User: The target is the phosphate regulon transcriptional regulator PhoB: MILALHRVMTGDNPLDMGPTEFKLLHFFMTHPERVYSREQLLNHVWGTNVYVEDRTVDVHIRRLRKALEHSGHDRMVQTVRGTGYRFSTRF

The starting antibody Fv, numbered sequentially along each chain: VH: QVQLVQSGAEVKKPGSSVKVSCKASGGTFSISFFSWVRQAPGQGLEWMGRIFPVFGDTNYAQKFQGRVTITADKSTSTAYMELSSLRSEDTAVYYCARGPDFGLSFFLVNTMDVWGQGTAVTVSS VL: DIQMTQSPSSLSASVGDRVTITCRASQSISSYLSWYQQKPGKAPKLLIYAASTLQSGVPSRFSGSGSGTDFTLTITSLQPEDFATYYCQQALETPITFGQGTKVEIK

A model of the two together, with the target as the first chain:
Amino acid sequence: MILALHRVMTGDNPLDMGPTEFKLLHFFMTHPERVYSREQLLNHVWGTNVYVEDRTVDVHIRRLRKALEHSGHDRMVQTVRGTGYRFSTRF
Amino acid sequence: QVQLVQSGAEVKKPGSSVKVSCKASGGTFSISFFSWVRQAPGQGLEWMGRIFPVFGDTNYAQKFQGRVTITADKSTSTAYMELSSLRSEDTAVYYCARGPDFGLSFFLVNTMDVWGQGTAVTVSS
Amino acid sequence: DIQMTQSPSSLSASVGDRVTITCRASQSISSYLSWYQQKPGKAPKLLIYAASTLQSGVPSRFSGSGSGTDFTLTITSLQPEDFATYYCQQALETPITFGQGTKVEIK
Repeated sequence: MILALHRVMTGDNPLDMGPTEFKLLHFFMTHPERVYSREQLLNHVWGTNVYVEDRTVDVHIRRLRKALEHSGHDRMVQTVRGTGYRFSTRF
Repeated sequence: QVQLVQSGAEVKKPGSSVKVSCKASGGTFSISFFSWVRQAPGQGLEWMGRIFPVFGDTNYAQKFQGRVTITADKSTSTAYMELSSLRSEDTAVYYCARGPDFGLSFFLVNTMDVWGQGTAVTVSS
Repeated sequence: DIQMTQSPSSLSASVGDRVTITCRASQSISSYLSWYQQKPGKAPKLLIYAASTLQSGVPSRFSGSGSGTDFTLTITSLQPEDFATYYCQQALETPITFGQGTKVEIK
């Protein structure tokens, strides 16, 4: 069994994040300024045929924010209370 | 420094296909977005589609959906664009263009910061 | 799809002039707007991204402003090398779309 199948590499500074965080970041960066519910994020990032609890999204959002903290870009991953999450460069 | 070198000019007949290559050097390949943008003589820029090589996922402009195929070969750091069922109005210069390395700049994902020299494709009978 | 409308389509100016080019998006694109310069026979060159951020190596006489739907590229002291066609591009979503271009010519 392979537990970590992908690494994120950027020039001389590799990003230390798991494959799911990388997919989540990729989705957000290509769909900025829009609010996505947990269900929408599950469908777009995990796919429609995967049984994953909604709160699993929250775990991966937290991990994504942690991976971005060193650059200060964690602030771009925003919680929209009662609705879901948004990637925004306006904060 | 990143460079994009495209294959040479092509002359094609209507109904045929063309495949243009774009070799990247001096940077990372698999985690950068690669777009194809064309420009007909005297006209503006027209985005055709893009690929993210590490995932292999593509997005195409609706105008080209069904006629364009964008691929990437990570082992050779080369992106390809194939346009089928060519017509005279497909006569244009075809550019490949690169977005940033993933994670270096979040504003540049849909922006093209490095461009190839262009490949002239002429479609005539 | 987000449509980008540039104006003017062309303009004539003298070296040293202040030049302003505008770009309007058909819906809000926040600050996801890039500007490109293209000289005849050459590939486009990125000048500005995020509406107002200069790309590395771009002279400070270039500036960008705006957010939402209305954006402006300004050249504060036009130089001989600035005669080119300028394109705006929305960078919010696919399909990526460009303005139709503004040709800046010498008087």

All structures and outcomes here are computed, not measured.

In the heavy chain's CDR-H3, H:Phe102 rests against target Phe22, Leu25, His26 and Met29, and H:Val109 against Met29 and Thr30. Would H:Phe102Asp/H:Val109Leu hurt predicted binding?

Model: Yes, predicted binding suffers greatly, and no reliable pose emerges. The new charge, the larger leucine or both could be responsible. The starting design remains the template.

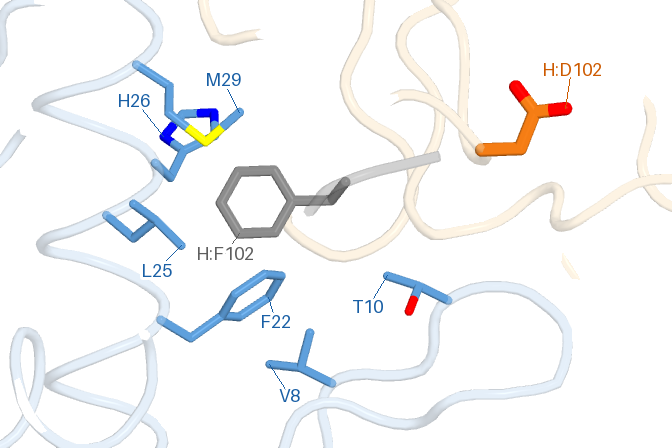
H:Phe102Asp overlaid on the earlier pose near target Phe22, Leu25, His26 and Met29, with the old side chain gray, the new orange and target residues blue. Throughout, dashed lines are the polar contacts of just the one model drawn; a bond that most other predictions lack is treated as absent in the text.

User: Does H:Phe102Met, at that same patch, make a better or worse binder in the predictions?

Model: Neither; it is predicted to be comparable, so the template stays. Methionine keeps the same partners, and H:Phe107 picks up target Met76. An aromatic ring seems unnecessary here.

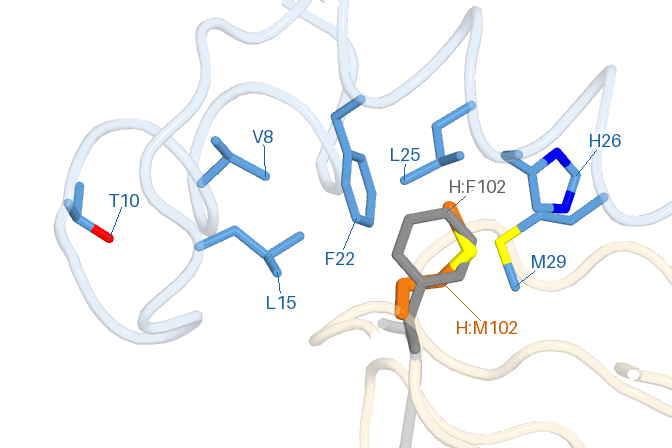
H:Phe102Met beside target Phe22, Leu25, His26 and Met29.

User: H:Phe52 in CDR-H2 lies against target Phe22 and His26. Is H:Phe52Pro an upgrade?

Model: No, it is a predicted downgrade, without a dependable pose. Proline probably cannot cover those rings and may distort the loop.

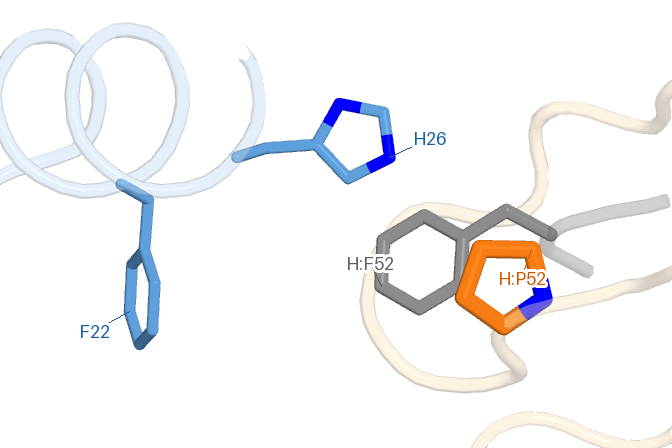
H:Phe52Pro beside target Phe22 and His26.

User: Would H:Phe102Tyr, adding a hydroxyl at the patch around target Leu25, be expected to raise or lower binding?

Model: Neither; predicted binding is about the same, and the template stays. The pose shifts: tyrosine loses Leu25, keeps the other partners and hydrogen-bonds to His26, as does H:Asp57. The polar gains may offset the lost packing.

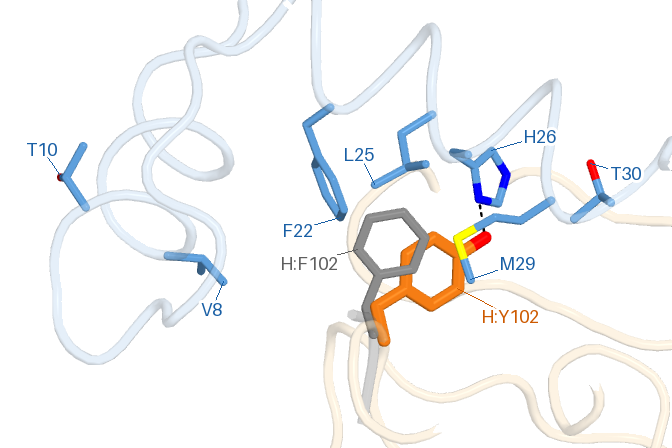
H:Phe102Tyr near target Phe22, Leu25, His26 and Met29.

User: H:Val54 touches target Phe22, and light-chain L:Ser30 hydrogen-bonds to target Arg90. Explain what H:Val54Phe/L:Ser30Tyr does.

Model: It greatly enhances predicted binding and becomes the template. H:Phe54 still meets Phe22, while L:Tyr30 trades the hydrogen bond for packing against target Glu33. The larger rings plausibly bury more surface, though neither swap can take sole credit.

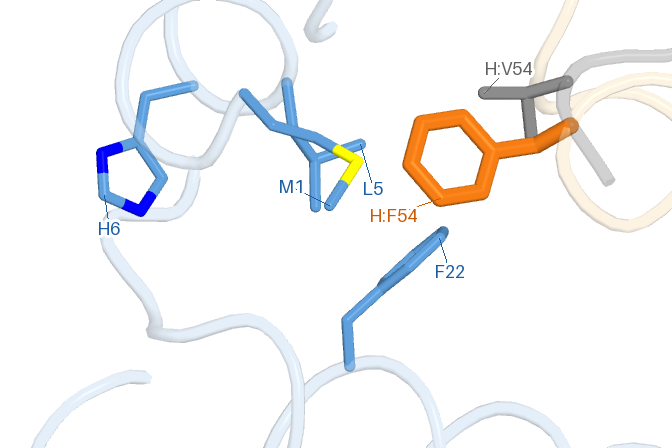
H:Val54Phe near target Leu5, His6 and Phe22.

User: H:Phe33 in CDR-H1 contacts target Thr30, and L:Tyr30 contacts Glu33. Characterise the effect of H:Phe33Ala/L:Tyr30Ser.

Model: Strongly unfavourable, as modelled. Alanine makes no lasting contact, and serine only grazes Glu33 and Arg90. The pose moves, with H:Phe52 leaving target Phe22 for Thr30. Removing both rings probably leaves the interface underfilled.

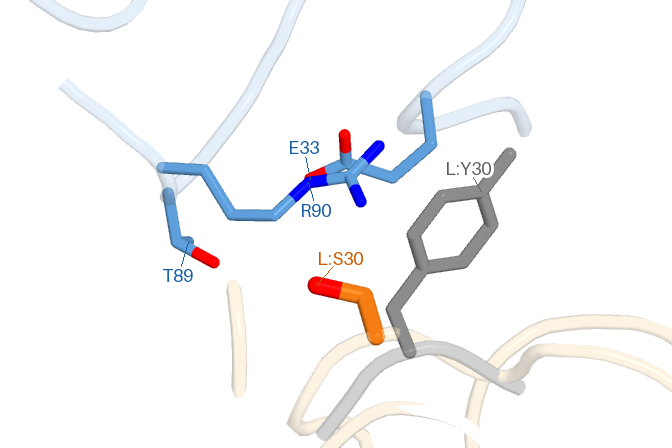
L:Tyr30Ser near target Glu33, Thr89 and Arg90.

User: H:Asp57 brushes target His26, and H:Phe107 leans on Thr89. Would computed binding suffer with H:Asp57Leu/H:Phe107Tyr?

Model: Yes, severely, according to the prediction, and the pose becomes uncertain. Losing a polar partner for His26 or burying a hydroxyl could each be costly.

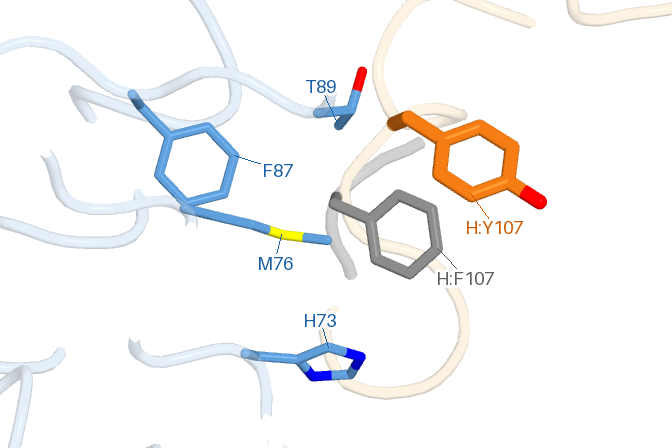
H:Phe107Tyr near target His73, Met76, Phe87 and Thr89.

User: H:Thr28 in CDR-H1 just reaches target Met9. Is H:Thr28Lys expected to make a better or worse binder?

Model: A better one by prediction, and it becomes the template. Yet lysine has no consistent target contact, and H:Ile31 loses Met9 as the pose shifts. The contacts don't explain this gain.

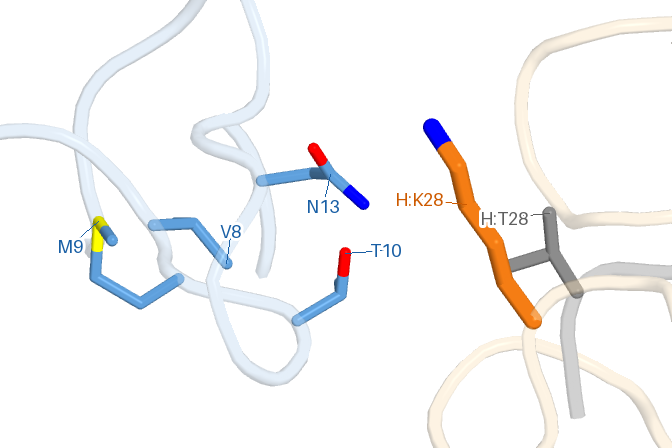
H:Thr28Lys near target Val8, Met9 and Thr10.

User: H:Phe52 covers target Phe22 and His26, while L:Tyr30 now rests on Glu33 and Arg90. Is H:Phe52Ser/L:Tyr30Lys an upgrade?

Model: No, it is a steep predicted downgrade. Serine touches and hydrogen-bonds to His26 but loses Phe22; lysine forms a salt bridge with Glu33 but loses Arg90. These polar bonds apparently cannot repay the lost aromatic packing.

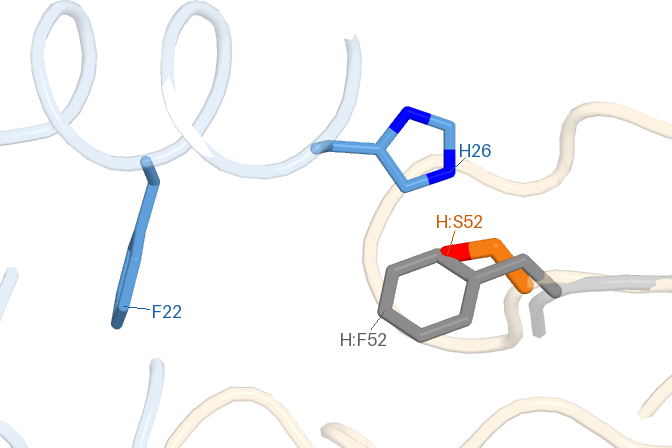
H:Phe52Ser beside target Phe22 and His26.

User: L:Tyr32 sits against target Pro32 and Glu33 and hydrogen-bonds to Glu33 and Thr89, while H:Phe52 meets Phe22 and His26. Would H:Phe52Trp/L:Tyr32Ile be expected to raise or lower binding?

Model: It is predicted to lower it sharply, with no trustworthy pose. Isoleucine's side chain cannot make those hydrogen bonds, and tryptophan may be too bulky; either could account for the drop.

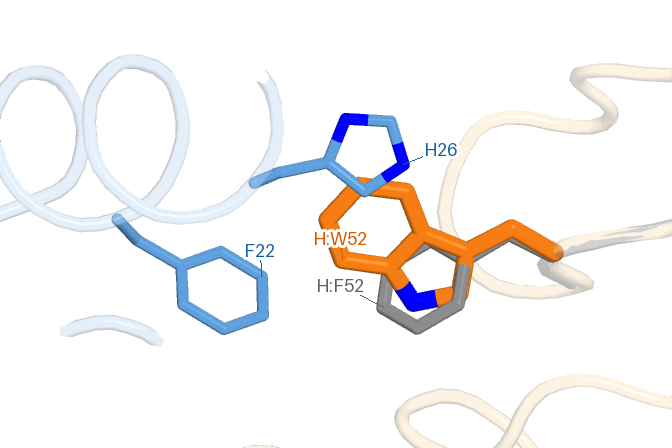
H:Phe52Trp overlaid on the earlier pose near target Phe22 and His26.

User: Explain what H:Phe33Ala does alone, removing the ring that meets target Thr30.

Model: It severely impairs predicted binding, even with L:Tyr30 present. Alanine falls out of contact, and H:Phe52 again loses target Phe22. This suggests H:Phe33 both fills space and braces its neighbouring ring.

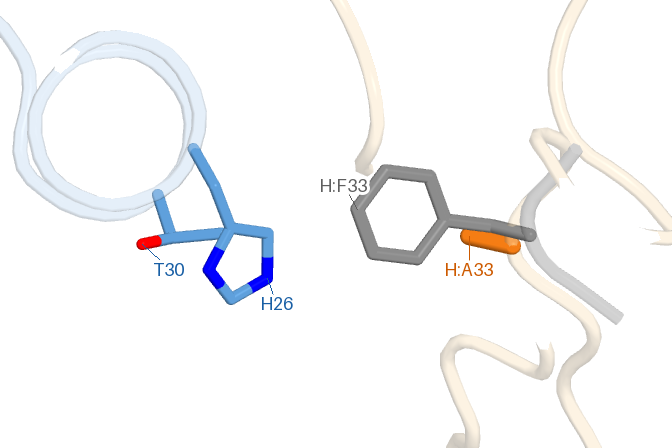
H:Phe33Ala near target His26 and Thr30.

User: Characterise H:Phe52Leu/L:Tyr30Phe, which alters the partners of target Phe22 and His26, and of Glu33 and Arg90, respectively.

Model: Very unfavourable for predicted binding. L:Phe30 keeps both contacts, but leucine retains only His26. As the pose shifts, H:Val109 gains target Thr30, while H:Phe102 loses Leu25 and H:Phe106 loses Phe87. Leucine's shorter reach is the likelier cause, though the missing hydroxyl may matter.

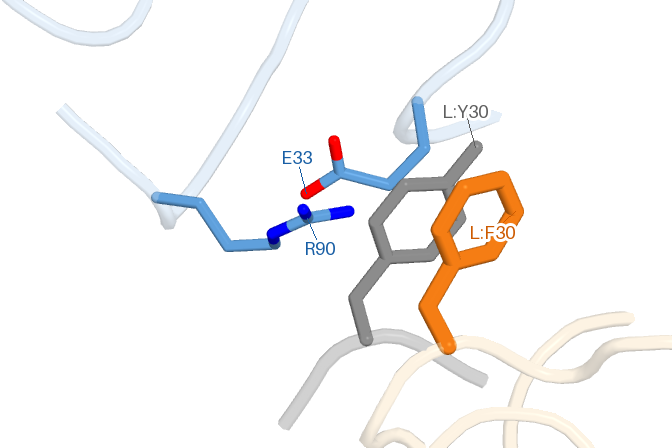
L:Tyr30Phe beside target Glu33 and Arg90.

User: H:Arg50 skims target Thr30, and L:Tyr30 lies on Glu33 and Arg90. Would H:Arg50Asp/L:Tyr30Lys hurt modelled binding?

Model: Yes, heavily, by prediction, and no convincing pose remains. The charge reversal might unsettle the binder's loops, or the lost ring might be to blame.

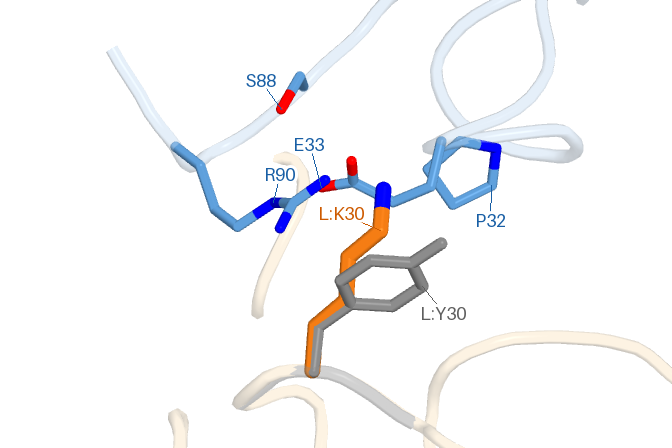
L:Tyr30Lys overlaid on the earlier pose near target Glu33 and Arg90.

User: With H:Phe33 on target Thr30 and H:Asp57 at the edge of His26, is H:Phe33Trp/H:Asp57Leu predicted to make a better or worse binder?

Model: A much worse one, as computed, with an unresolved pose. Tryptophan may crowd the site, but H:Asp57Leu appeared in another variant that fell sharply, so it is also suspect.

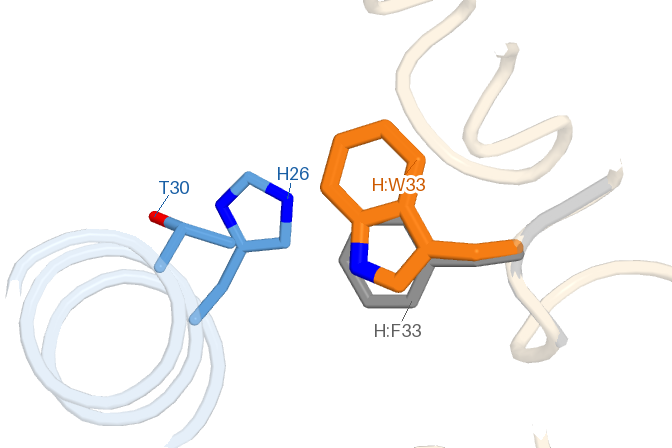
H:Phe33Trp overlaid on the earlier pose near target His26 and Thr30.

User: H:Lys28 has no regular partner, while H:Phe102 touches target Phe22, Leu25, His26 and Met29. Is H:Lys28Arg/H:Phe102Asp an upgrade?

Model: Yes, it is a predicted upgrade and becomes the template. Arginine lies against target Met9 and hydrogen-bonds to its backbone, while H:Asp102 makes no sustained contact. The pose shifts: H:Phe106 leaves Leu25, His73 and Phe87, but H:Phe107 gains Leu25, H:Leu104 gains His73, and H:Asp57 hydrogen-bonds to His26.

The new anchor and repacked CDR-H3 may both contribute. Since aspartate is tolerated here, the first variant's drop may reflect H:Val109Leu or the different template.

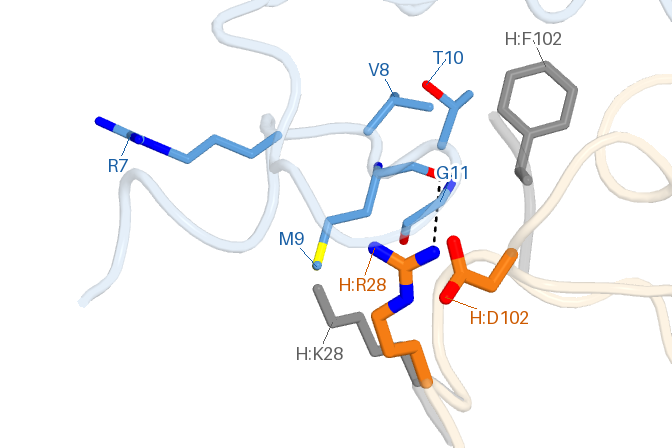
H:Lys28Arg/H:Phe102Asp near target Val8, Met9 and Thr10, with the old binder overlaid on the new pose.

User: Which design is best overall?

Model: This one, carrying H:Thr28Arg/H:Val54Phe/H:Phe102Asp/L:Ser30Tyr. It is predicted to bind far better than the start, with a confidently modelled interface.

Its sequence: VH: QVQLVQSGAEVKKPGSSVKVSCKASGGRFSISFFSWVRQAPGQGLEWMGRIFPFFGDTNYAQKFQGRVTITADKSTSTAYMELSSLRSEDTAVYYCARGPDDGLSFFLVNTMDVWGQGTAVTVSS VL: DIQMTQSPSSLSASVGDRVTITCRASQSIYSYLSWYQQKPGKAPKLLIYAASTLQSGVPSRFSGSGSGTDFTLTITSLQPEDFATYYCQQALETPITFGQGTKVEIK

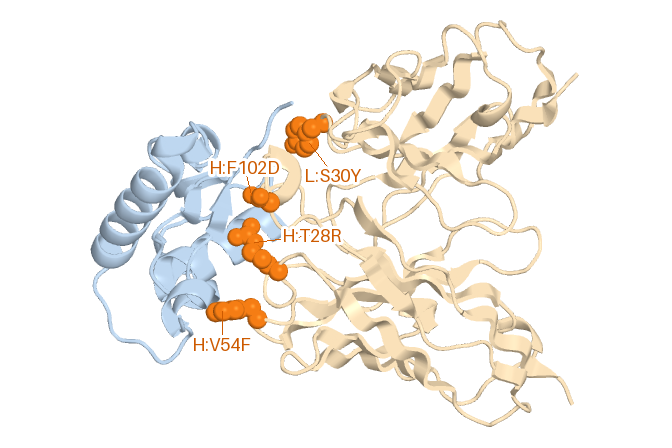
The whole final complex, target pale blue and binder pale orange, with side chains that differ from the start as orange spheres.

User: What does this target want from a binder?

Model: The predictions favour aromatic cover along the target helix from Phe22 to Thr30, supplied by H:Phe33, H:Phe52, H:Phe54 and H:Phe55, with polar H:Asp57 beside His26. They favour hydrophobic CDR-H3 side chains, notably H:Phe107 against target Leu25, Met29, Leu68, His73, Met76 and Phe87. Position H:102 is more permissive, depending on context.

At the edges, the favoured design places H:Arg28 on target Met9, L:Tyr30 and hydrogen-bonding L:Tyr32 around Glu33, and acidic L:Glu93 in a salt bridge with Arg34.

The clearest things to avoid are shrinking H:Phe33 and putting proline at H:52. Every other replacement tried at H:33, H:52, H:57 or L:Tyr30 also lowers predicted binding, though always in paired swaps, so individual blame is uncertain.